User: The target is a DUF2019 domain-containing protein from Bacillota: MNKDMIELIEEFIENAIIHGKATYDGDYKRGNKAGDKLFEICQMMKENIGLAQNMLDILLCNDEPNVKIWACSIALDMGYKVIEVEKMLRKLSEMPEIGILGFDAKMILETMDKL

The starting antibody Fv, numbered sequentially along each chain, is: VH: EVQLVESGGGLIQPGGSLRLSCAASGLEVEFALMSWVRQAPGKGLEWVSVINFRGGTKYADSVKGRFTISRDNSKNTLYLQMNSLRAEDTAVYYCARRIIFGPSWGQGTLVTVSS VL: DIQMTQSPSSLSASVGDRVTITCQASQDIYKGLNWYQQKPGKAPKLLIYDAFFRGTGVPSRFSGSGSGTDFTFTISSLQPEDIATYYCQQSYSVRWTFGQGTRLEIK

The two are predicted to dock like this:
Amino acid sequence: MNKDMIELIEEFIENAIIHGKATYDGDYKRGNKAGDKLFEICQMMKENIGLAQNMLDILLCNDEPNVKIWACSIALDMGYKVIEVEKMLRKLSEMPEIGILGFDAKMILETMDKL
Amino acid sequence: EVQLVESGGGLIQPGGSLRLSCAASGLEVEFALMSWVRQAPGKGLEWVSVINFRGGTKYADSVKGRFTISRDNSKNTLYLQMNSLRAEDTAVYYCARRIIFGPSWGQGTLVTVSS
Amino acid sequence: DIQMTQSPSSLSASVGDRVTITCQASQDIYKGLNWYQQKPGKAPKLLIYDAFFRGTGVPSRFSGSGSGTDFTFTISSLQPEDIATYYCQQSYSVRWTFGQGTRLEIK
């Protein structure tokens, strides 16, 4: 795993955690800054499928709920590991302790569920 | 970057049929929650229809039985088949993709239903 | 369907003014609310998602707040290019519903 990819993964994780905390406590300044960084990383991933898949293999295994939620959303956009992603999102959406992050998982699941 | 480009609008007589297309890039239509939204001249936005990953569909009551949403995954394109058109269907029709991090919209295509 | 009531329906303000628009949902939609700007002849542009996050490239003068049933959208210092109609939209369900819009004009 090269140094540039490791740094992108660490930035992704850090900013996803900050973004998740912001949705809880309403700190929109930190949350928006973290969101901007996440969107930048997501754009780099969409431009390089090999990089994206390598990063997602690590990010989808992270224990932090908001890291999983962001990673799952990107994976769905790319059609990558869709069955595994659906299972992760259902588990997250059923965890009452994650509150608003559980709502985020439910929103993603609407792309998967029968309407 | 995500781009959605609608086409197929035009002038049609009441009772006629028209098919709208929405060509997508930067996302996989197959794994997205795709919607049609319309706006009558000088009026607000009205949701029309949605299709999800599982092929589940829903329709606004005003179009149910007359409109059919569909997709062609090999062309990454969303469609709206409009039959039995009425004057009140006159609107700009937008396609949109719902995502957890804010929806993306196309530029719209005008449908005019007039004698 | 979830009813979205937006207020006011129109408003005039001067450049530099703080502008506030409100949106009320007919049921609890948590933070599942978006705000859009629409200029004549253009598609709606996402400004705020999940009640308070800015969309990509959206200036920091735009902000949102609220949860549950009551939501607020704010422009901290109105600019001439902000002349538009603004819509709230619940994204809690796949059957999207929109507020009726707020037409914003410069005095």
């Amino acid at each position: 795993m090269n140094k540039d990819m490791i740094e992108l993964i660490e930035e992704f994780i850090e900013n996803a955690i900050i973004h998740g905390k912001a949705t809880y406590d309403g700190d929109y300044k930190r949350g928006n800054k973290a969101g901007d960084k996440l969107f930048e990383i997501c754009q780099m991933m969409k431009e390089n499928i090999g990089l994206a898949q390598n990063m997602l293999d690590i990010l989808l295994c992270n224990d932090e709920p908001n890291v999983k939620i962001w990673a799952c959303s990107i994976a769905l956009d790319m059609g990558y590991k869709v069955i595994e992603v659906e299972k992760m999102l259902r588990k997250l959406s059923e965890m009452p302790e994650i509150g608003i992050l559980g709502f985020d998982a439910k929103m993603i699941l609407e792309t998967m569920d029968k309407l | 970057e995500v781009q959605l480009v609608e086409s197929g609008g035009g002038l049609i007589q009441p009772g006629g049929s028209l098919r709208l297309s929405c060509a997508a890039s930067g996302l996989e239509v197959e794994f997205a929650l795709m919607s049609w939204v319309r706006q009558a001249p000088g009026k607000g936005l009205e949701w029309v229809s949605v299709i999800n990953f599982r092929g589940g569909t829903k329709y606004a009551d005003s179009v149910k039985g007359r409109f059919t949403i569909s997709r062609d995954n090999s062309k990454n394109t969303l469609y709206l088949q409009m039959n039995s058109l009425r004057a009140e269907d006159t609107a700009v029709y937008y396609c949109a993709r719902r995502i957890i991090f804010g929806p993306s919209w196309g530029q719209g295509t005008l449908v005019t239903v007039s004698s | 369907d979830i009813q979205m009531t937006q207020s006011p329906s129109s408003l005039s303000a001067s450049v530099g003014d703080r502008v506030t628009i409100t949106c009320q949902a007919s049921q609890d939609i948590y933070k599942g609310l978006n705000w859009y700007q629409q200029k004549p002849g253009k598609a709606p542009k996402l400004l705020i998602y999940d009640a308070f996050f800015r969309g990509t490239g959206v200036p920091s003068r735009f902000s949102g707040s609220g949860s549950g049933t009551d939501f607020t959208f704010t422009i901290s210092s109105l600019q001439p290019e902000d002349i538009a109609t603004y819509y709230c939209q619940q994204s809690y369900s796949v059957r999207w519903t929109f507020g009726q819009g707020t037409r914003l004009e410069i005095k």

All structures and binding effects here are predictions from modelled interfaces, not measurements.

What happens in the first trial, with heavy-chain Glu28Val and light-chain Gly32Ala and Ser91Val?

Expert: Glu28 in CDR-H1 makes a backbone hydrogen bond with target Asp77, while Gly32 and Ser91 graze target Phe103 and Met107, respectively. The set is predicted to be beneficial and becomes the running best. Val28 keeps the bond and adds packing against target Met78, and Ala32 settles against Phe103. Extra hydrophobic contact probably helps, though no substitution is isolated.

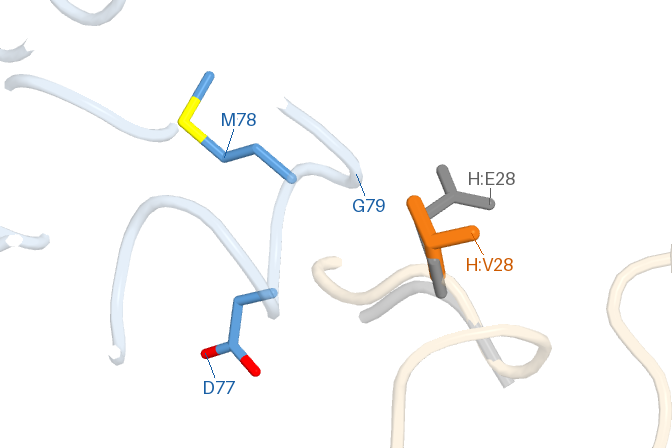
Heavy-chain Glu28Val (old side chain gray, new orange) beside target Asp77, Met78 and Gly79 (blue). Dashes in these pictures mark polar contacts in a single prediction; a bond that most other predictions lack is treated as absent in the text.

User: What about heavy-chain Phe53Ile with light-chain Tyr92Asn and Val94Leu?

Expert: Phe53 in CDR-H2 contacts target Val82, Thr111 and Met112, bonding backbone to backbone with Thr111. In CDR-L3, Tyr92 meets target Phe103, and Val94 meets target Glu110 and Leu115. The prediction is strongly deleterious. Ile53 retains only Met112, and both light-chain positions largely disengage, so several losses may add up.

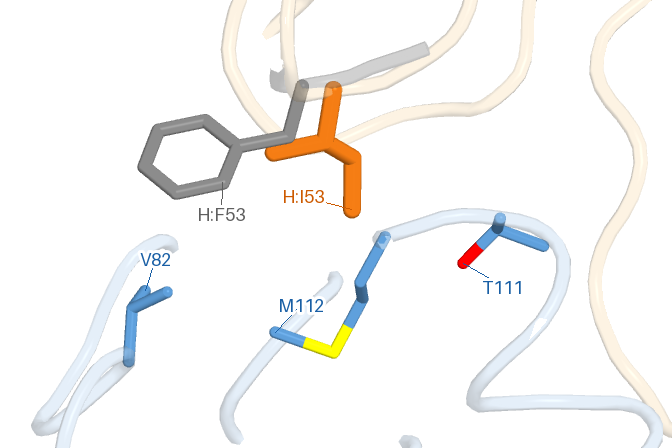
Heavy-chain Phe53Ile beside target Val82, Thr111 and Met112.

User: And heavy-chain Ala32Asp and Asn52Asp with light-chain Ala32Thr?

Expert: Heavy-chain Ala32 skims target Thr111, Asn52 in CDR-H2 bonds to the backbone of target Glu110 and Asp113, and light-chain Ala32 contacts target Phe103. This is predicted to be strongly deleterious, with no reliable binding geometry. The added negative charges may suit this acidic stretch poorly.

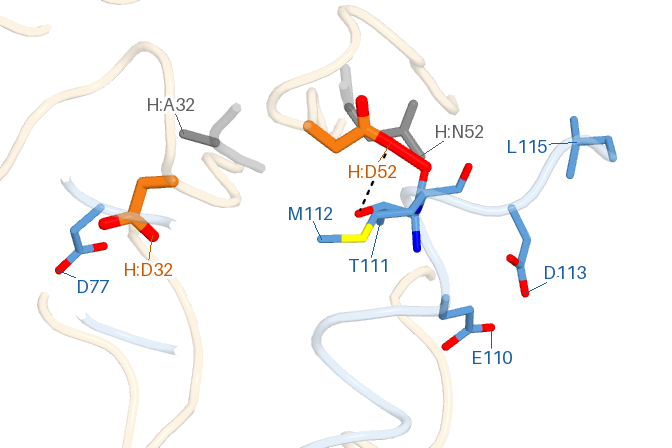
Heavy-chain Asn52Asp and Ala32Asp near target Asp77, Glu110, Thr111 and Asp113.

User: How do heavy-chain Leu33Thr and Phe101Tyr fare with light-chain Phe53Trp?

Expert: Leu33 grazes target Glu110 and Thr111, Phe101 in CDR-H3 rests against target Phe39, Trp70 and Ser73, and light-chain Phe53 covers the patch around target His19 and Tyr28. The combination is predicted to be deleterious. Trp53 keeps that patch, Thr33 bonds to target Thr111, and Tyr101 to target Lys46 and Asp77. Hydrogen bonds lost elsewhere, to target Glu110 and His19, may outweigh these gains.

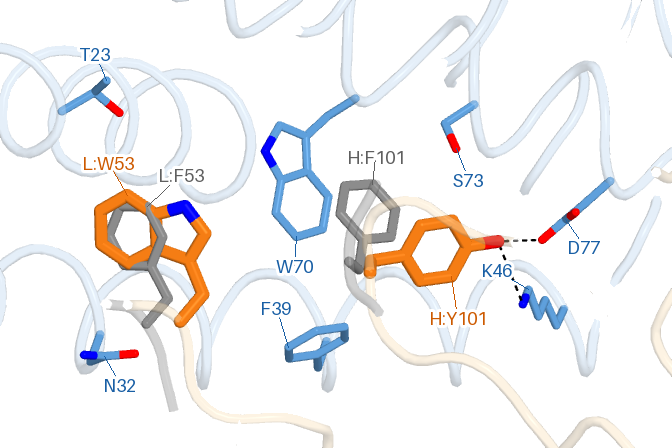
Light-chain Phe53Trp and heavy-chain Phe101Tyr with target Thr23, Phe39, Lys46, Trp70 and Asp77.

User: What about heavy-chain Gly26Ser and Arg54Gln with light-chain Tyr49Phe?

Expert: Gly26 has no stable partner, Arg54 in CDR-H2 forms a salt bridge with target Glu86, and framework Tyr49 bonds to target His19 while touching Phe39. The predicted effect is deleterious. Phe49 keeps the packing but lacks the bonding hydroxyl, and Gln54 loses the bridge. Either could contribute.

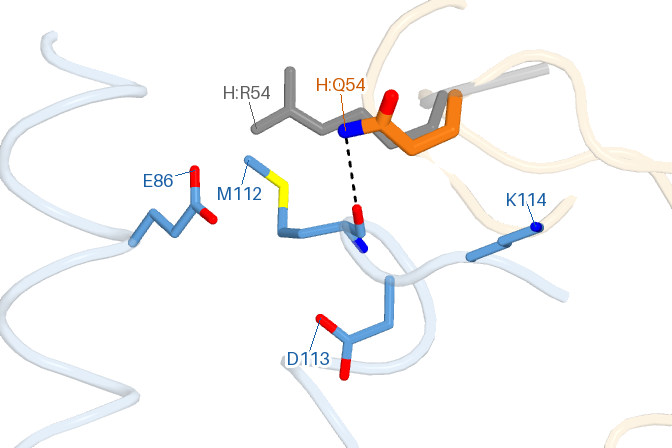
Heavy-chain Arg54Gln near target Glu86, Met112 and Asp113.

User: And heavy-chain Gly26Lys and Arg97Ile with light-chain Phe52Trp?

Expert: Gly26 is unengaged, Arg97 in CDR-H3 pairs with target Asp77, and Phe52 in CDR-L2 leans on target Tyr28. The trial is predicted to be strongly deleterious. Its new contacts are uncertain, but removing the Asp77 salt bridge is a plausible cause.

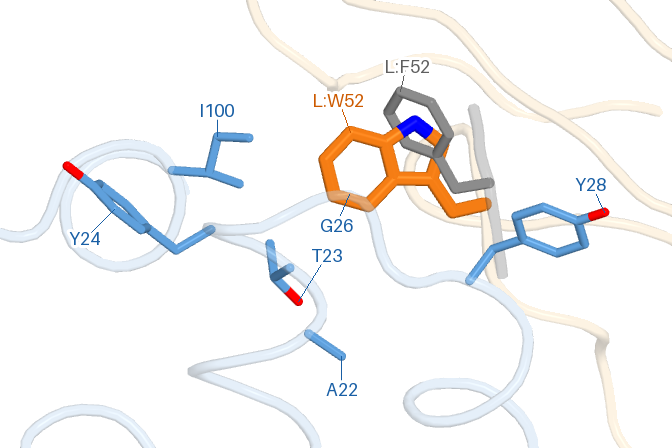
Light-chain Phe52Trp near target Ala22, Thr23 and Tyr28.

User: What if heavy-chain Gly26Lys accompanies light-chain Asp50Val and Phe52Met?

Expert: Asp50 in CDR-L2 sits near the like charge of target Asp104, with Gly26 and Phe52 as before. This set is predicted to be deleterious. Val50 reaches target Ile100, and Met52 touches target Ala22, Gly26 and Tyr28. These look like gains, so the cost may lie elsewhere, including a lost bond from heavy-chain Lys58 to target Leu115.

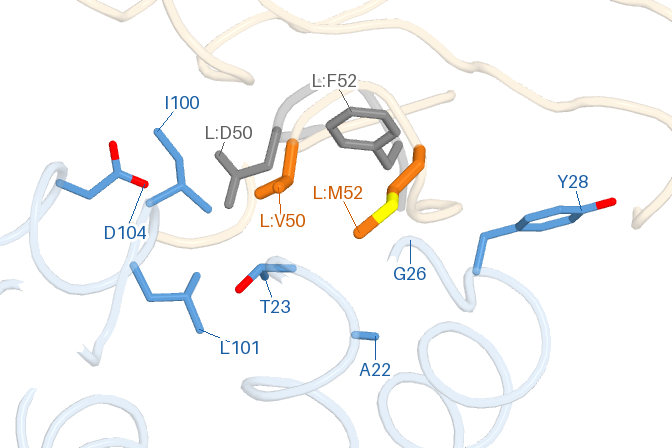
Light-chain Phe52Met and Asp50Val with target Ala22, Tyr28, Ile100 and Asp104.

User: What does light-chain Val91Glu do alone?

Expert: Val91 in CDR-L3 only brushes target Met107. The substitution is predicted to be neutral. Glutamate makes similarly slight contact, which may explain why its charge is tolerated.

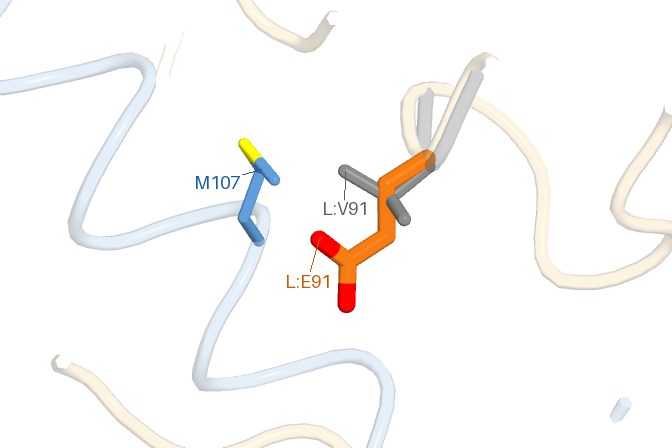
Light-chain Val91Glu beside target Met107.

User: And heavy-chain Gly26Ser and Thr57Val with light-chain Arg54Leu?

Expert: Gly26 is free, Thr57 skims target Leu115, and Arg54 in CDR-L2 holds target Asn32 through packing and a backbone bond. The prediction is neutral. Leu54 preserves both interactions and the other positions stay peripheral, which probably explains it.

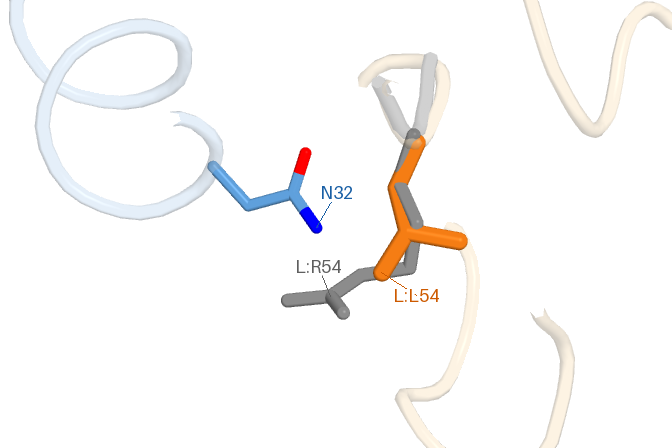
Light-chain Arg54Leu beside target Asn32.

User: How about heavy-chain Arg97Phe with light-chain Tyr30Arg and Val94Asn?

Expert: Arg97 pairs with target Asp77, Tyr30 in CDR-L1 touches target Ile100, and Val94 meets target Glu110 and Leu115. A strongly deleterious effect is predicted, without a dependable model of the complex. Suspicion again falls on losing Arg97, though its companions could share the blame.

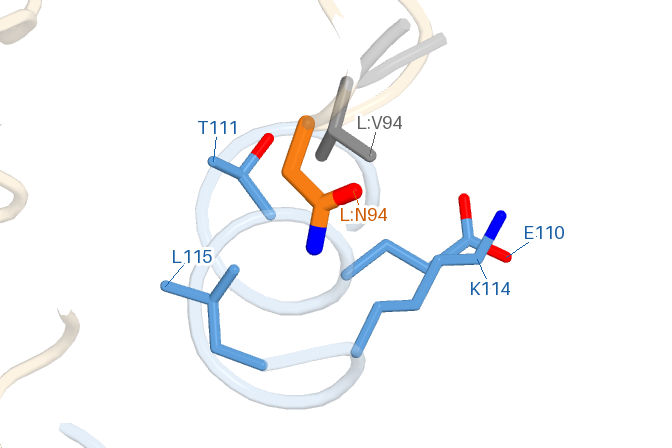
Light-chain Val94Asn near target Glu110 and Leu115.

User: What about light-chain Tyr49Leu alone?

Expert: Tyr49 bonds to target His19 and lies against target Phe39. Replacing it is predicted to be deleterious. Leucine maintains neither contact, suggesting that this site needs tyrosine's reach and hydroxyl.

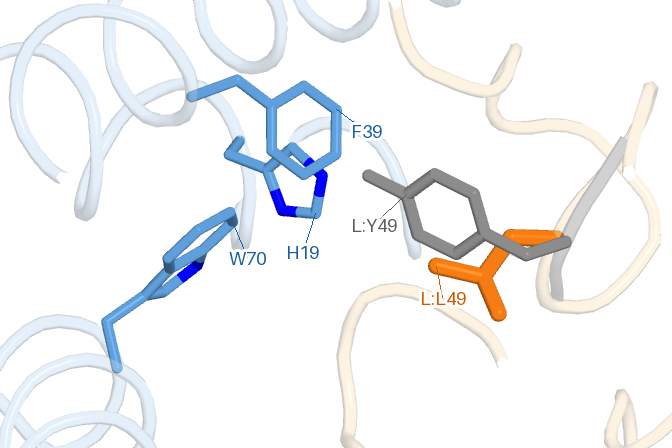
Light-chain Tyr49Leu with target His19, Phe39 and Trp70.

User: And heavy-chain Asn52Arg and Arg54Thr with light-chain Tyr92Leu?

Expert: Asn52 bonds to the target backbone at Glu110 and Asp113, Arg54 pairs with target Glu86, and Tyr92 contacts target Phe103. Together they are predicted to be strongly deleterious, leaving the antibody's placement uncertain. Arginine may be too long for asparagine's close-fitting site, although all three substitutions disturb contacts.

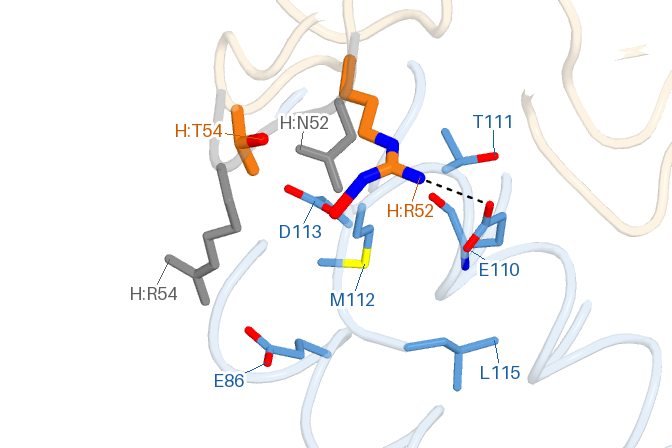
Heavy-chain Asn52Arg and Arg54Thr near target Glu86, Glu110 and Asp113.

User: What does heavy-chain Phe53Ala do?

Expert: Phe53 lies against target Val82, Thr111 and Met112. The substitution is predicted to be beneficial and joins the running best. Ala53 keeps the packing and backbone bond with Thr111, both of which isoleucine lost. A small residue may accommodate that bond more easily, but the contacts alone don't explain the gain: the other packing disappears, as does heavy-chain Arg54's bridge to target Glu86.

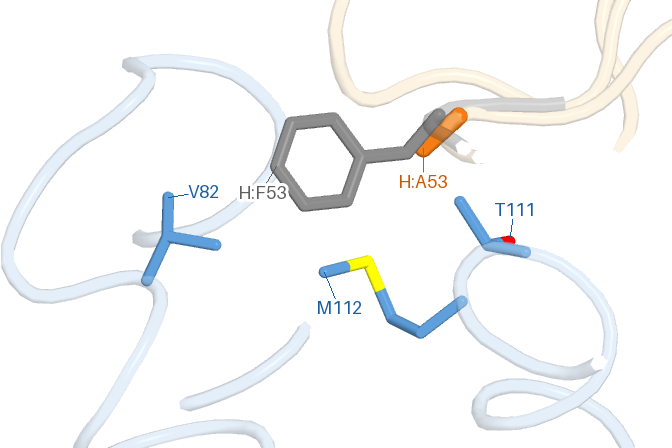
Heavy-chain Phe53Ala beside target Val82, Thr111 and Met112.

User: How about heavy-chain Arg54Lys and Ile100Leu with light-chain Lys31Tyr?

Expert: Arg54 now touches target Met112 and Asp113, Ile100 in CDR-H3 meets target Ile108, and Lys31 in CDR-L1 contacts target Ile100 and pairs with target Asp104. The result is predicted to be deleterious. Leu100 adds contact with Asp104, but Tyr31 loses the salt bridge and Lys54 leaves Asp113, possibly a net loss.

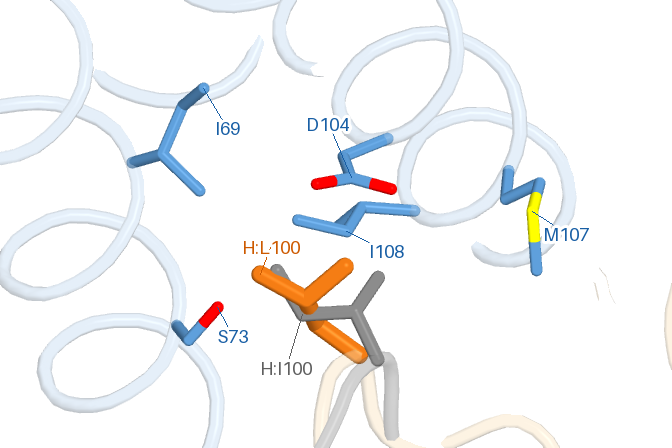
Heavy-chain Ile100Leu near target Asp104, Met107 and Ile108.

User: And heavy-chain Ile99Asn with light-chain Arg54Ser and Val91Ile?

Expert: Ile99 in CDR-H3 touches target Ser73, Arg54 engages target Asn32 and Asp36, and Val91 now rests on target Met107. This set is predicted to be beneficial and becomes the running best. Ser54 trades the Asp36 salt bridge for a side-chain bond to Asn32, Ile91 keeps Met107, and Asn99 eases away from Ser73. The new bond or a more polar position 99 may help.

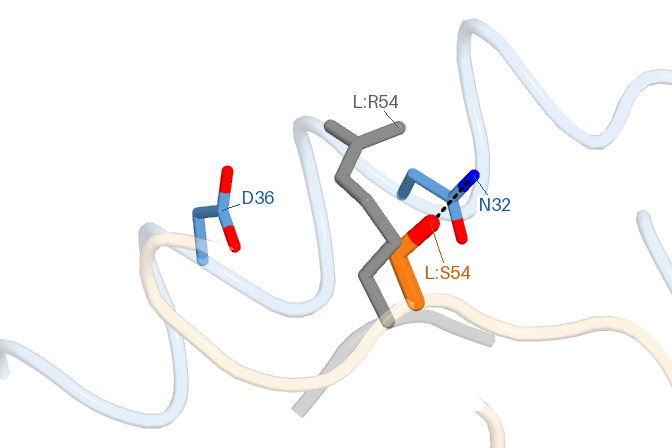
Light-chain Arg54Ser beside target Asn32 and Asp36.

User: What about heavy-chain Ala32Gln and Asn99Ser with light-chain Lys31Tyr?

Expert: Ala32 and Asn99 graze target Thr111 and Ser73, respectively, and Lys31 pairs with target Asp104. The predicted effect is neutral, so the running best stands. Gln32 bonds to target Leu76's backbone, while Tyr31 packs broadly and bonds to target Ile100 and Asp104, perhaps just offsetting the lost salt bridge.

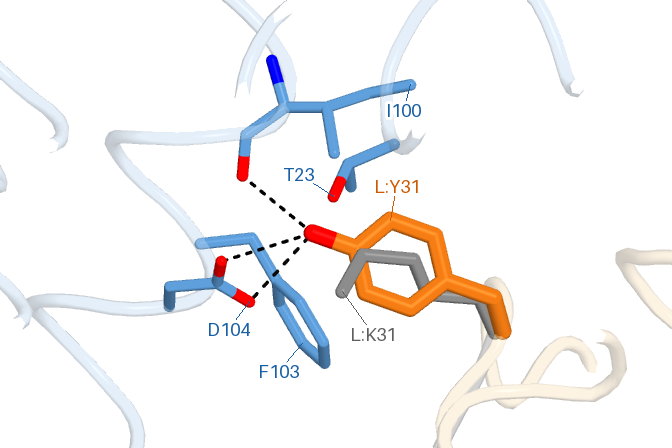
Light-chain Lys31Tyr with target Thr23, Ile100, Phe103 and Asp104.

User: And light-chain Tyr30Ile, Ser54Arg and Ile91Val?

Expert: These positions contact target Phe103, Asn32 and Met107, respectively. The trial is predicted to be neutral and is not carried forward. Ile30 keeps Phe103, Arg54 regains target Asp36, and Val91 loosens. Reversing two earlier substitutions without clear cost hints that heavy-chain Ile99Asn mattered, though Tyr30Ile clouds the comparison.

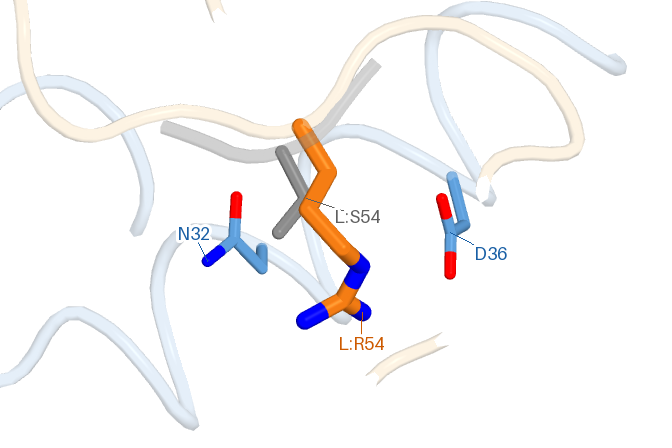
Light-chain Ser54Arg beside target Asn32 and Asp36.

User: Which design is best overall?

Expert: It carries heavy-chain Glu28Val, Phe53Ala and Ile99Asn with light-chain Gly32Ala, Arg54Ser and Ser91Ile, together predicted to be strongly beneficial relative to the start: VH: EVQLVESGGGLIQPGGSLRLSCAASGLVVEFALMSWVRQAPGKGLEWVSVINARGGTKYADSVKGRFTISRDNSKNTLYLQMNSLRAEDTAVYYCARRNIFGPSWGQGTLVTVSS VL: DIQMTQSPSSLSASVGDRVTITCQASQDIYKALNWYQQKPGKAPKLLIYDAFFSGTGVPSRFSGSGSGTDFTFTISSLQPEDIATYYCQQIYSVRWTFGQGTRLEIK

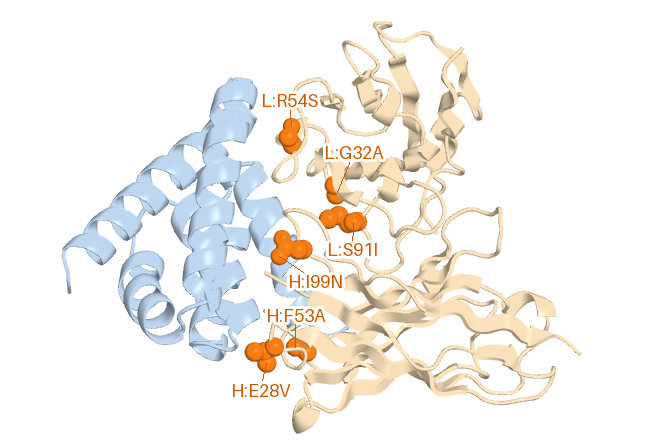
The final complex, with the target pale blue, the binder pale orange and substituted side chains as orange spheres.

User: What does this target want from a binder?

Expert: The predictions favor hydrophobic packing supported by well-placed polar groups. Aromatic heavy-chain Phe101 and light-chain Tyr49 cover target Phe39, with the tyrosine also bonding to target His19. Light-chain Ala32 and Tyr92 meet target Phe103, while aliphatic heavy-chain Val28 and Ile100 meet target Met78 and Ile108. Heavy-chain Arg97 and Arg98 and light-chain Lys31 supply positive charges for target Asp77, Glu110 and Asp104. Along the target backbone near Thr111, the heavy chain does best with neutral Asn52 and small Ala53.

The predictions argue against shortening light-chain Tyr49 and, from combined substitutions only, against charging heavy-chain position 52 or making heavy-chain position 97 hydrophobic. Extra bulk or hydrogen bonds bring no assured gain when existing contacts suffer.